Target: PTS cellobiose transporter subunit IIA, from Bacillota (possibly one domain of the full protein): MEALYEASFTLIGIAGDSKAESMQAIDCCKQGDFEGARKHLAAADETMVKAHDAQTEMLQQEAEGNPVPVNIILVHAQDHLTMAQVMRDMAEQFMDLYQTVQTLKESK
Starting design, a 69-residue minibinder: NLSGMSREEKLPRLGILLIILARDPDGERAEEIVAEVKELVEEIGDPKISELVDRILRARARRVARRRQ

This is the structural model for those sequences.
Amino acid sequence: MEALYEASFTLIGIAGDSKAESMQAIDCCKQGDFEGARKHLAAADETMVKAHDAQTEMLQQEAEGNPVPVNIILVHAQDHLTMAQVMRDMAEQFMDLYQTVQTLKESK
Amino acid sequence: NLSGMSREEKLPRLGILLIILARDPDGERAEEIVAEVKELVEEIGDPKISELVDRILRARARRVARRRQ
Repeated sequence: MEALYEASFTLIGIAGDSKAESMQAIDCCKQGDFEGARKHLAAADETMVKAHDAQTEMLQQEAEGNPVPVNIILVHAQDHLTMAQVMRDMAEQFMDLYQTVQTLKESK
Repeated sequence: NLSGMSREEKLPRLGILLIILARDPDGERAEEIVAEVKELVEEIGDPKISELVDRILRARARRVARRRQ
């Protein structure tokens, strides 16, 4: 019980930090700092590594017949992790767009 | 009162408050909820829980700051 809350709070915190890195990447793009944007996207990915490892461990336990107990805080944690990944993917798309806009402005 | 709650009662309440805060991080009750979260964390007295919750609260603060931009 307590271990599940600790794991859930850890995942929520990791997700929050990763989301922040993705948003910082977009901020860099707005300022034309695409090197900085790429560094923030890499940091977002690096932050998520421990979360992905924990998710994989849970899936392996379930496949072995020992599913992790589920409660509302764990569901909340998984939602935040999914959103962090989506935000990271969207930030990369915004970076591509801002780079294209910058290139068009410079060629005119 | 908070001093009368067991650890088994405090952890679920902490989780509920964090969920409510995530849904409305800058609502009218947000600062009140943050204060209760901090009180629960101090009463639990677990350095690991304190560090984990602090990380979550910093993420909330960044979201609030960004919404004001």

Every structure here is modelled, and every statement about binding rests on a computed score for the modelled interface, not on a measurement.

## Trial 1: R66→W

This variant makes one swap near the end of the binder's helix 3, R66→W. Predicted binding is unchanged, so the starting design remains the best design so far. The original R66 lies against the target's M23 and forms a salt bridge with the target's D27. W66 keeps M23, adds I26, and replaces the salt bridge with a hydrogen bond to D27. The binder's Q69 also gains a hydrogen bond to D27. A likely reading is that the added hydrophobic contact roughly offsets the lost charge pair.

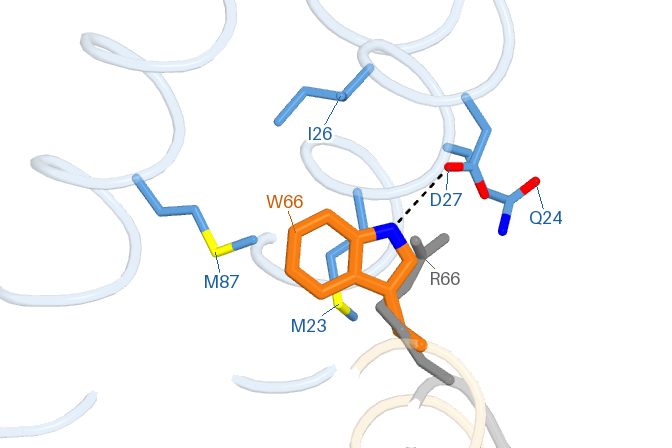
Close-up of R66→W, with the old side chain in gray, the new one in orange and the target's M23, Q24, I26, D27 and M87 in blue. Throughout, dashed lines are the polar contacts of just the one model drawn; the text counts only contacts that most of the models share.

## Trial 2: R7→G + K48→Q + R55→K

Three swaps go into the starting design: R7→G in helix 1, and K48→Q and R55→K in helix 3. Predicted binding is much weaker, and none of them is kept. In the starting design, R7 pairs with the target's E2, K48 pairs with E6, and R55 pairs with D17 while resting on G13 and I14. The model gives no reliable placement for the altered binder, so its new contacts can't be read. Two of the swaps remove a positive charge that faces an acidic residue, which may contribute, but the three can't be separated here.

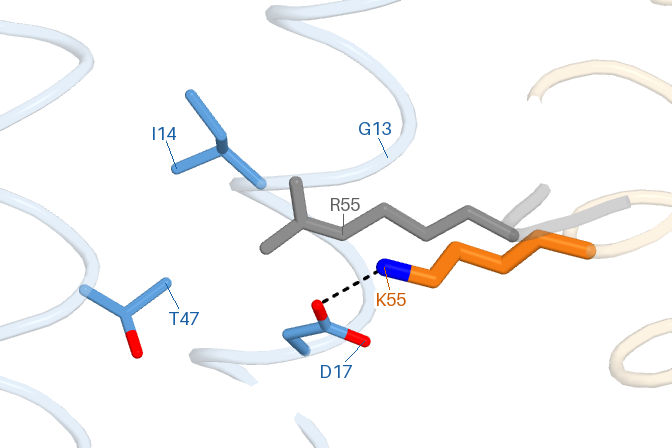
Close-up of R55→K, with the target's G13, I14, D17 and T47.

## Trial 3: R7→E

Here R7→E is made alone, at the start of helix 1. Predicted binding is unchanged, and the starting design stays in place. R7 packs against the target's E2 and forms a salt bridge with it; E7 makes no lasting contact with the target. Glutamate carries the same negative charge as E2, so the pairing cannot survive. That its loss costs nothing suggests this salt bridge adds little to the computed binding.

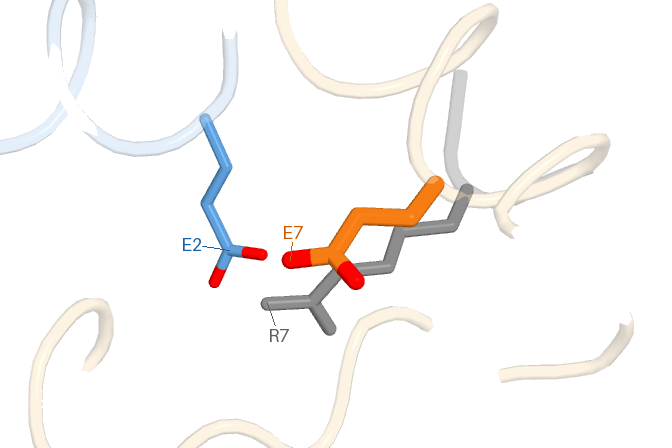
Close-up of R7→E, with the target's E2.

## Trial 4: A59→N

This variant changes a small residue in the middle of helix 3, A59→N. Predicted binding is stronger, and N59 is carried forward in the new best design so far. A59 only packs on the target's G16. N59 keeps that contact, and its side chain adds hydrogen bonds to the backbone of G13 and to D17. Since this is the only swap, the gain belongs to it, and the likely reason is that a small polar side chain can form hydrogen bonds that alanine cannot.

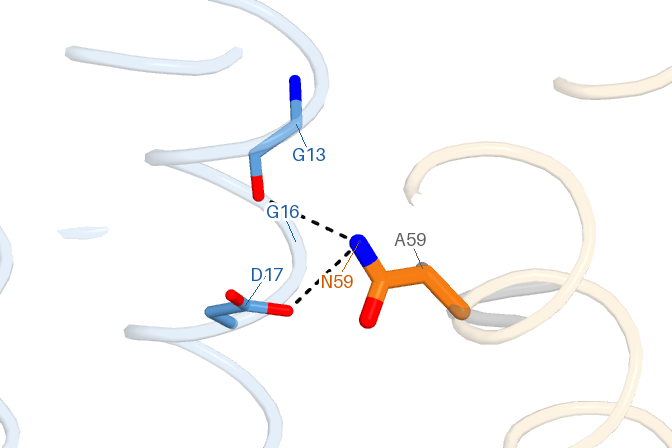
Close-up of A59→N, with the target's G13, G16 and D17.

## Trial 5: R7→H + L14→I + R55→Q

Added to the design with N59 are R7→H and L14→I in helix 1, and R55→Q in helix 3. Predicted binding falls by a wide margin, and the three swaps are dropped. Before them, R7 pairs with the target's E2, L14 packs on F9, and R55 pairs with D17 while touching G13 and I14. Afterwards the interface can't be modelled reliably, so there are no new contacts to compare. Glutamine is uncharged and cannot replace the salt bridge to D17, but this trial alone doesn't show which swap does the damage.

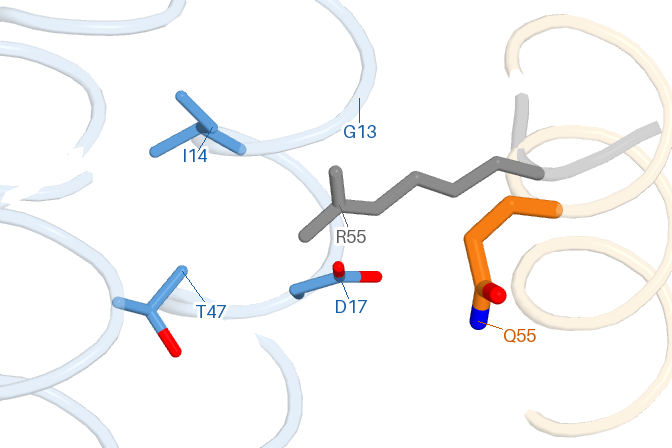
Close-up of R55→Q, with the target's G13, I14, D17 and T47.

## Trial 6: I19→H + R55→N + R66→M

The swaps are I19→H in helix 1, with R55→N and R66→M in helix 3. Computed binding goes down sharply, and the design with N59 remains the best so far. I19 normally packs on the target's I72, I73 and H76, while R55 and R66 form salt bridges with D17 and D27. Once again the model offers no dependable arrangement of the new side chains. Together the swaps put a polar group in a hydrophobic contact and remove two positive charges facing acids; any of these could matter.

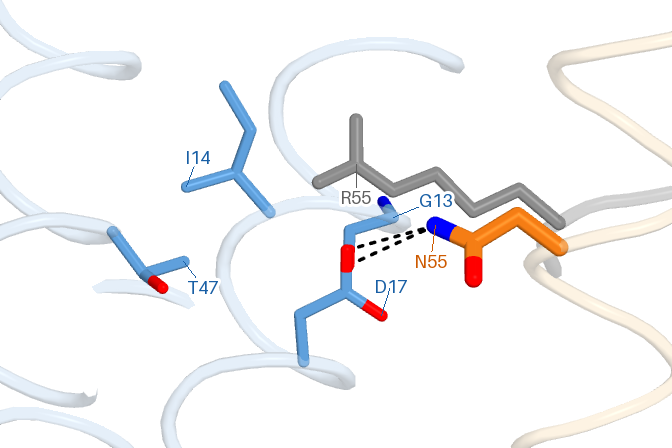
Close-up of R55→N, with the target's G13, I14, D17 and T47.

## Trial 7: R66→W

R66→W is made again, this time in the design that carries N59. Predicted binding is unchanged, and R66 stays. As before, the salt bridge to the target's D27 gives way to a hydrogen bond, and the tryptophan packs on M23 and I26. Its side chain also hydrogen-bonds to the backbone of M23, and the binder's Q69 again reaches D27. The even result fits the same inference as before: what the aromatic ring gains is about what the lost charge pair gives up.

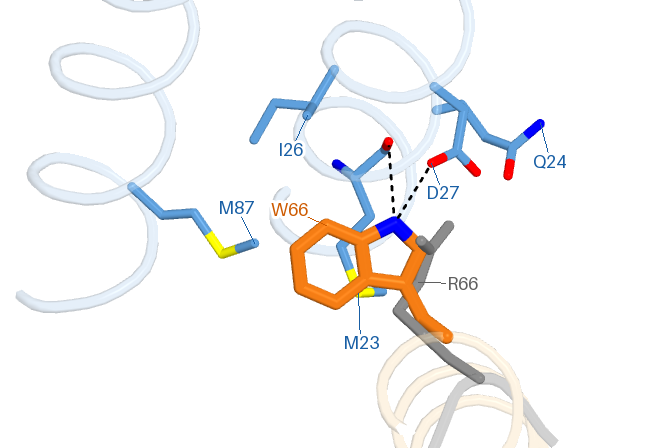
Close-up of R66→W, with the target's M23, Q24, I26, D27 and M87.

## Trial 8: L14→I

The single swap here is L14→I in helix 1, where the side chain faces the target's F9. Predicted binding is improved, and I14 joins N59 in the best design so far. Both leucine and isoleucine pack on F9. Around them, the binder's V53 gains contact with F9 while I49 loses it. The hydrophobic character of the spot is preserved, but this exchange of neighbors doesn't really explain the gain.

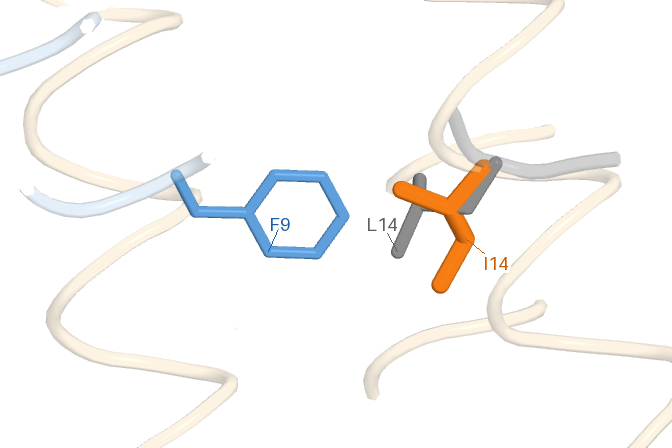
Close-up of L14→I, with the target's F9.

## Trial 9: L18→Y

One helical turn further along helix 1, L18→Y replaces another residue that packs on the target's F9. Predicted binding is far weaker, and L18 is retained. Y18 leaves F9 and packs on I12 and H76 instead, while the neighboring I19 loses its contact with I72. Tyrosine is larger than leucine and carries a polar hydroxyl, so it probably suits this hydrophobic spot poorly.

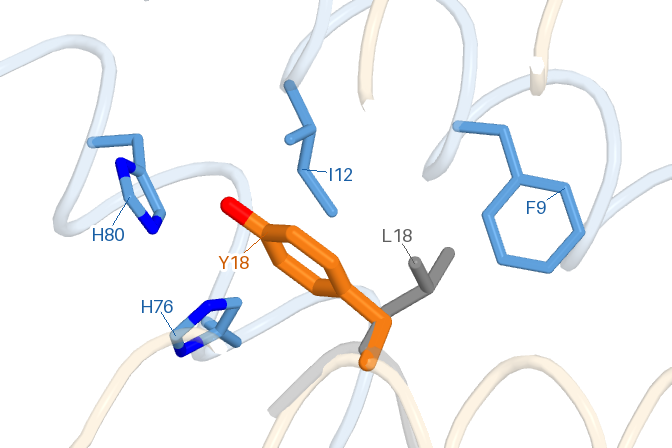
Close-up of L18→Y, with the target's F9, I12, H76 and H80.

## Trial 10: L11→H + L52→Y + R66→L

This variant combines L11→H in helix 1 with L52→Y and R66→L in helix 3. Predicted binding drops heavily, and no swap is carried forward. L11 packs on the target's E2 and Y5, L52 on E6, F9 and T10, and R66 on M23 with a salt bridge to D27. The altered interface has no trustworthy model, so the new contacts are unknown. A bulkier residue at 52, a more polar one at 11 and a lost charge at 66 are all possible causes.

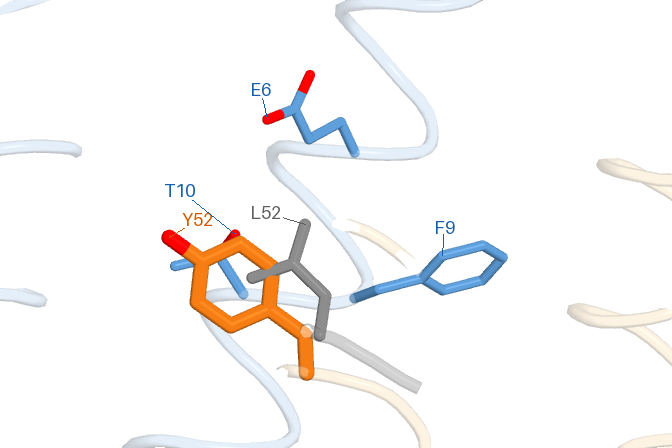
Close-up of L52→Y, with the target's E6, F9 and T10.

## Trial 11: L52→I

Now position 52 in helix 3 is changed alone, L52→I. Computed binding is much reduced, and L52 stays. I52 still packs on the target's E6 and F9 but loses T10. The effects spread: the binder's I19 loses I72, and R55 loses its packing on G13 and I14. New contacts from I49 to F9 and from I56 to G13 don't make up for this. The two side chains are equally hydrophobic and similar in size, so the branching of isoleucine is the likely problem.

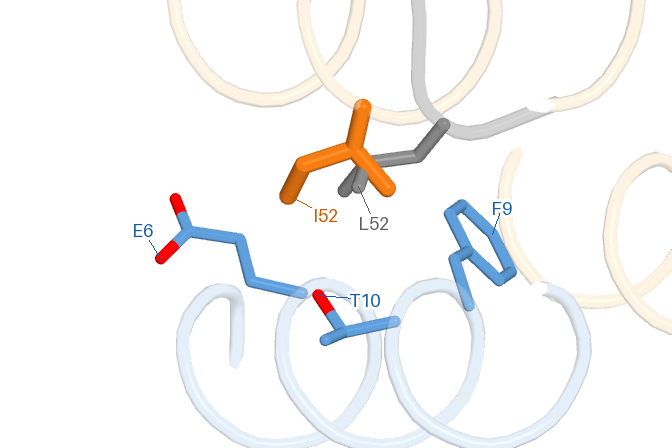
Close-up of L52→I, with the target's E6, F9 and T10.

## Trial 12: R63→E + R66→W

Two swaps near the end of helix 3 are paired, R63→E and R66→W. Predicted binding is stronger, and both join N59 and I14 in the best design so far. R63 has no lasting contact with the target, whereas E63 packs on M23. W66 packs on M23, I26 and M87, and hydrogen-bonds to D27 and the backbone of M23; Q69 also bonds to D27. R55 loses its packing on D17. Since R66→W alone is neutral in two earlier backgrounds, E63 or its combination with W66 may be what helps, though R63→E is never tested alone.

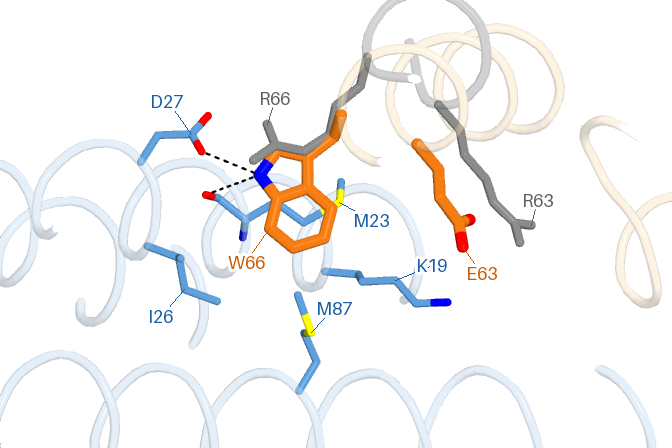
Close-up of R66→W and R63→E, with the target's K19, M23, I26, D27 and M87.

## Trial 13: A22→H + R55→V

The swaps are A22→H, toward the end of helix 1, and R55→V in helix 3. Predicted binding is unchanged, and neither is adopted. A22 makes only slight contact with the target's H76 and H80; H22 packs on both and on M83. Meanwhile V55 keeps G13 but loses I14 and the salt bridge to D17, and N59 loses its hydrogen bond to the backbone of G13. One side of the interface gains as the other loses, so the two effects may cancel.

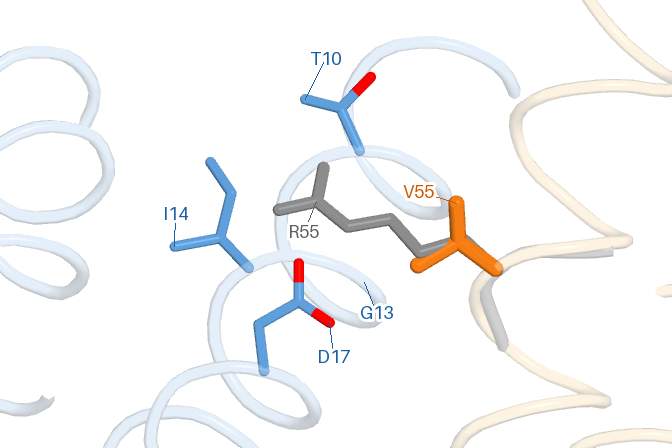
Close-up of R55→V, with the target's T10, G13, I14 and D17.

## Trial 14: I49→L + R55→F + E63→I

All three swaps are in helix 3: I49→L, R55→F and E63→I. Predicted binding is far weaker, and the previous best stands. L49 moves from the target's E6 to M1 and F9. F55 packs on G13 and D17 but gives up the salt bridge, and I63 still packs on M23. The binder's R62 gains salt bridges with D17 and E21, yet L11 loses E2 and V53 loses F9. Losing the charge at 55 is a plausible part of the drop, but the swaps aren't separated.

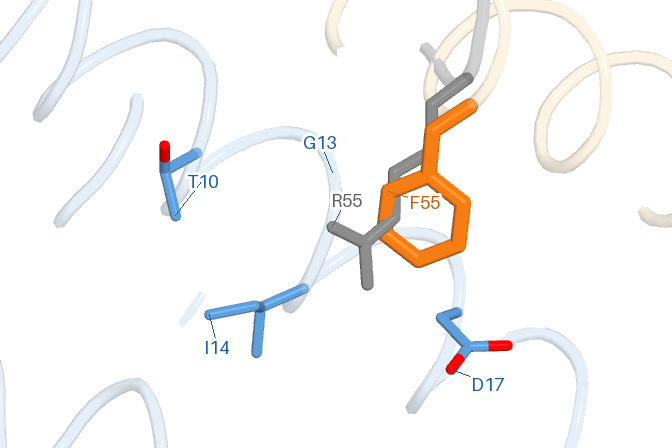
Close-up of R55→F, with the target's T10, G13, I14 and D17.

## Trial 15: R7→H

Position 7 is changed alone once more, R7→H. Predicted binding is unchanged, and R7 is kept. The arginine's salt bridge with the target's E2 is replaced by no more than a glancing contact from H7. Like the glutamate tried here earlier, histidine loses the pairing without a predicted cost, so the position seems tolerant.

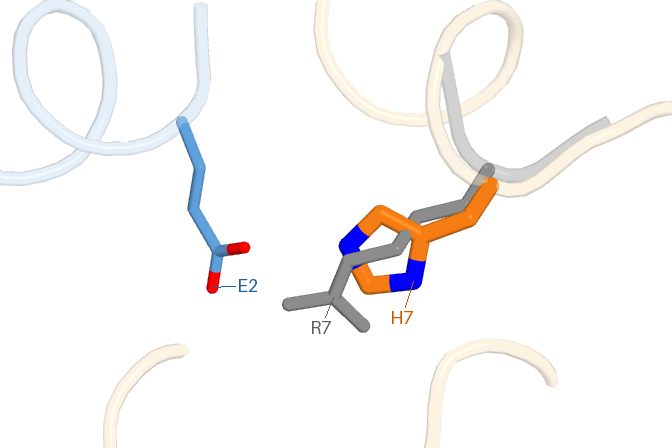
Close-up of R7→H, with the target's E2.

## Trial 16: L11→K + N59→L

This variant joins L11→K in helix 1 with N59→L in helix 3. Predicted binding is greatly reduced, and both swaps are discarded. K11 still packs on the target's E2 and Y5 and gains a salt bridge with E2, while R7 loses its own. L59 packs on G13 and G16, but the hydrogen bonds to D17 and the backbone of G13 disappear. Leucine can't form those bonds, which probably hurts, though L11→K may share the blame.

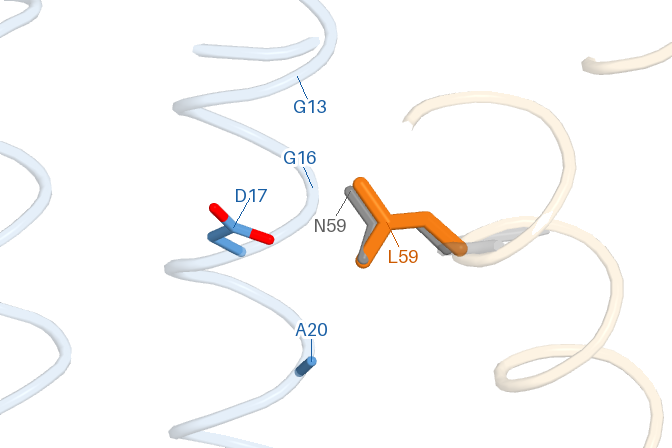
Close-up of N59→L, with the target's G13, G16, D17 and A20.

## Trial 17: L2→Y + L18→I + A22→H

Three swaps enter together: L2→Y in the loop before helix 1, and L18→I and A22→H within that helix. Predicted binding is improved, and all three are carried forward. Neither L2 nor Y2 has a lasting contact with the target. I18 keeps the packing on F9. The clearest change is at 22, where H22 packs on H76 and H80 and hydrogen-bonds to both. An aromatic, polar side chain plausibly suits two histidines, but the gain can't be assigned to one swap.

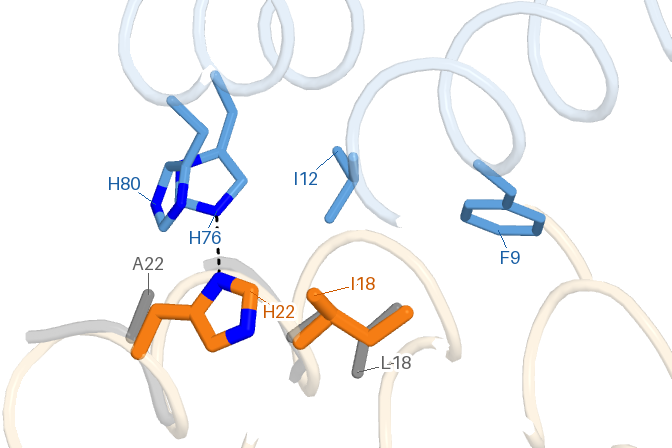
Close-up of A22→H and L18→I, with the target's F9, I12, H76 and H80.

## The final design

The last variant is the best overall, with predicted binding far stronger than that of the starting design. It carries L2→Y, L14→I, L18→I, A22→H, A59→N, R63→E and R66→W.

Final design: NYSGMSREEKLPRIGILIIILHRDPDGERAEEIVAEVKELVEEIGDPKISELVDRILRNRAREVAWRRQ

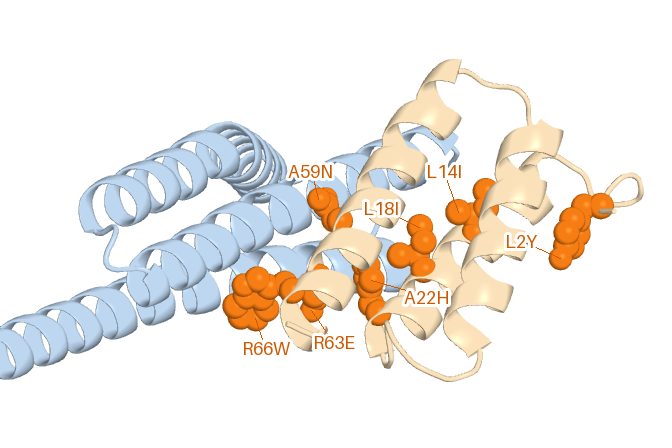
The whole final complex, with the target in pale blue, the binder in pale orange, and the side chains that differ from the start as orange spheres.

## What this target wants from a binder

The predictions favor a hydrophobic core around the target's F9. Positions 14, 18 and 52 all pack there, but they aren't interchangeable. Isoleucine is favored at 14 and accepted at 18, while 52 wants leucine. Tyrosine is best avoided at 18, and probably at 52, where it was tried only alongside other swaps. Keeping 11 and 19 hydrophobic looks sensible, though their polar replacements were never tested alone.

Next to this core, position 59 wants a small side chain that can hydrogen-bond. Asparagine reaches D17 and the backbone of G13, and its benefit is among the clearest because it was tested alone. Leucine there coincides with a large loss, in company with a swap at 11.

Arginine is the safest choice at 55, where it pairs with D17. Lysine, glutamine, asparagine and phenylalanine all appear in much weaker variants, always with other swaps. Glutamine is the most suspect, since both of its partners prove harmless when made alone in later backgrounds. Valine, paired with A22→H, leaves predicted binding level, so the arginine may not be indispensable.

At the end of helix 3, tryptophan at 66 can replace arginine by packing on M23 and I26 and bonding to D27. It is neutral alone and part of a gain with glutamate at 63, which forms a salt bridge with the target's K19 in the final design. Histidine at 22 is a promising partner for H76 and H80, though it was never tested alone.

Not every charge pair deserves protection. The one between R7 and E2 can be lost to glutamate or histidine at no predicted cost. The predictions favor spending effort on the F9 core and the polar contacts around G13 and D17 first.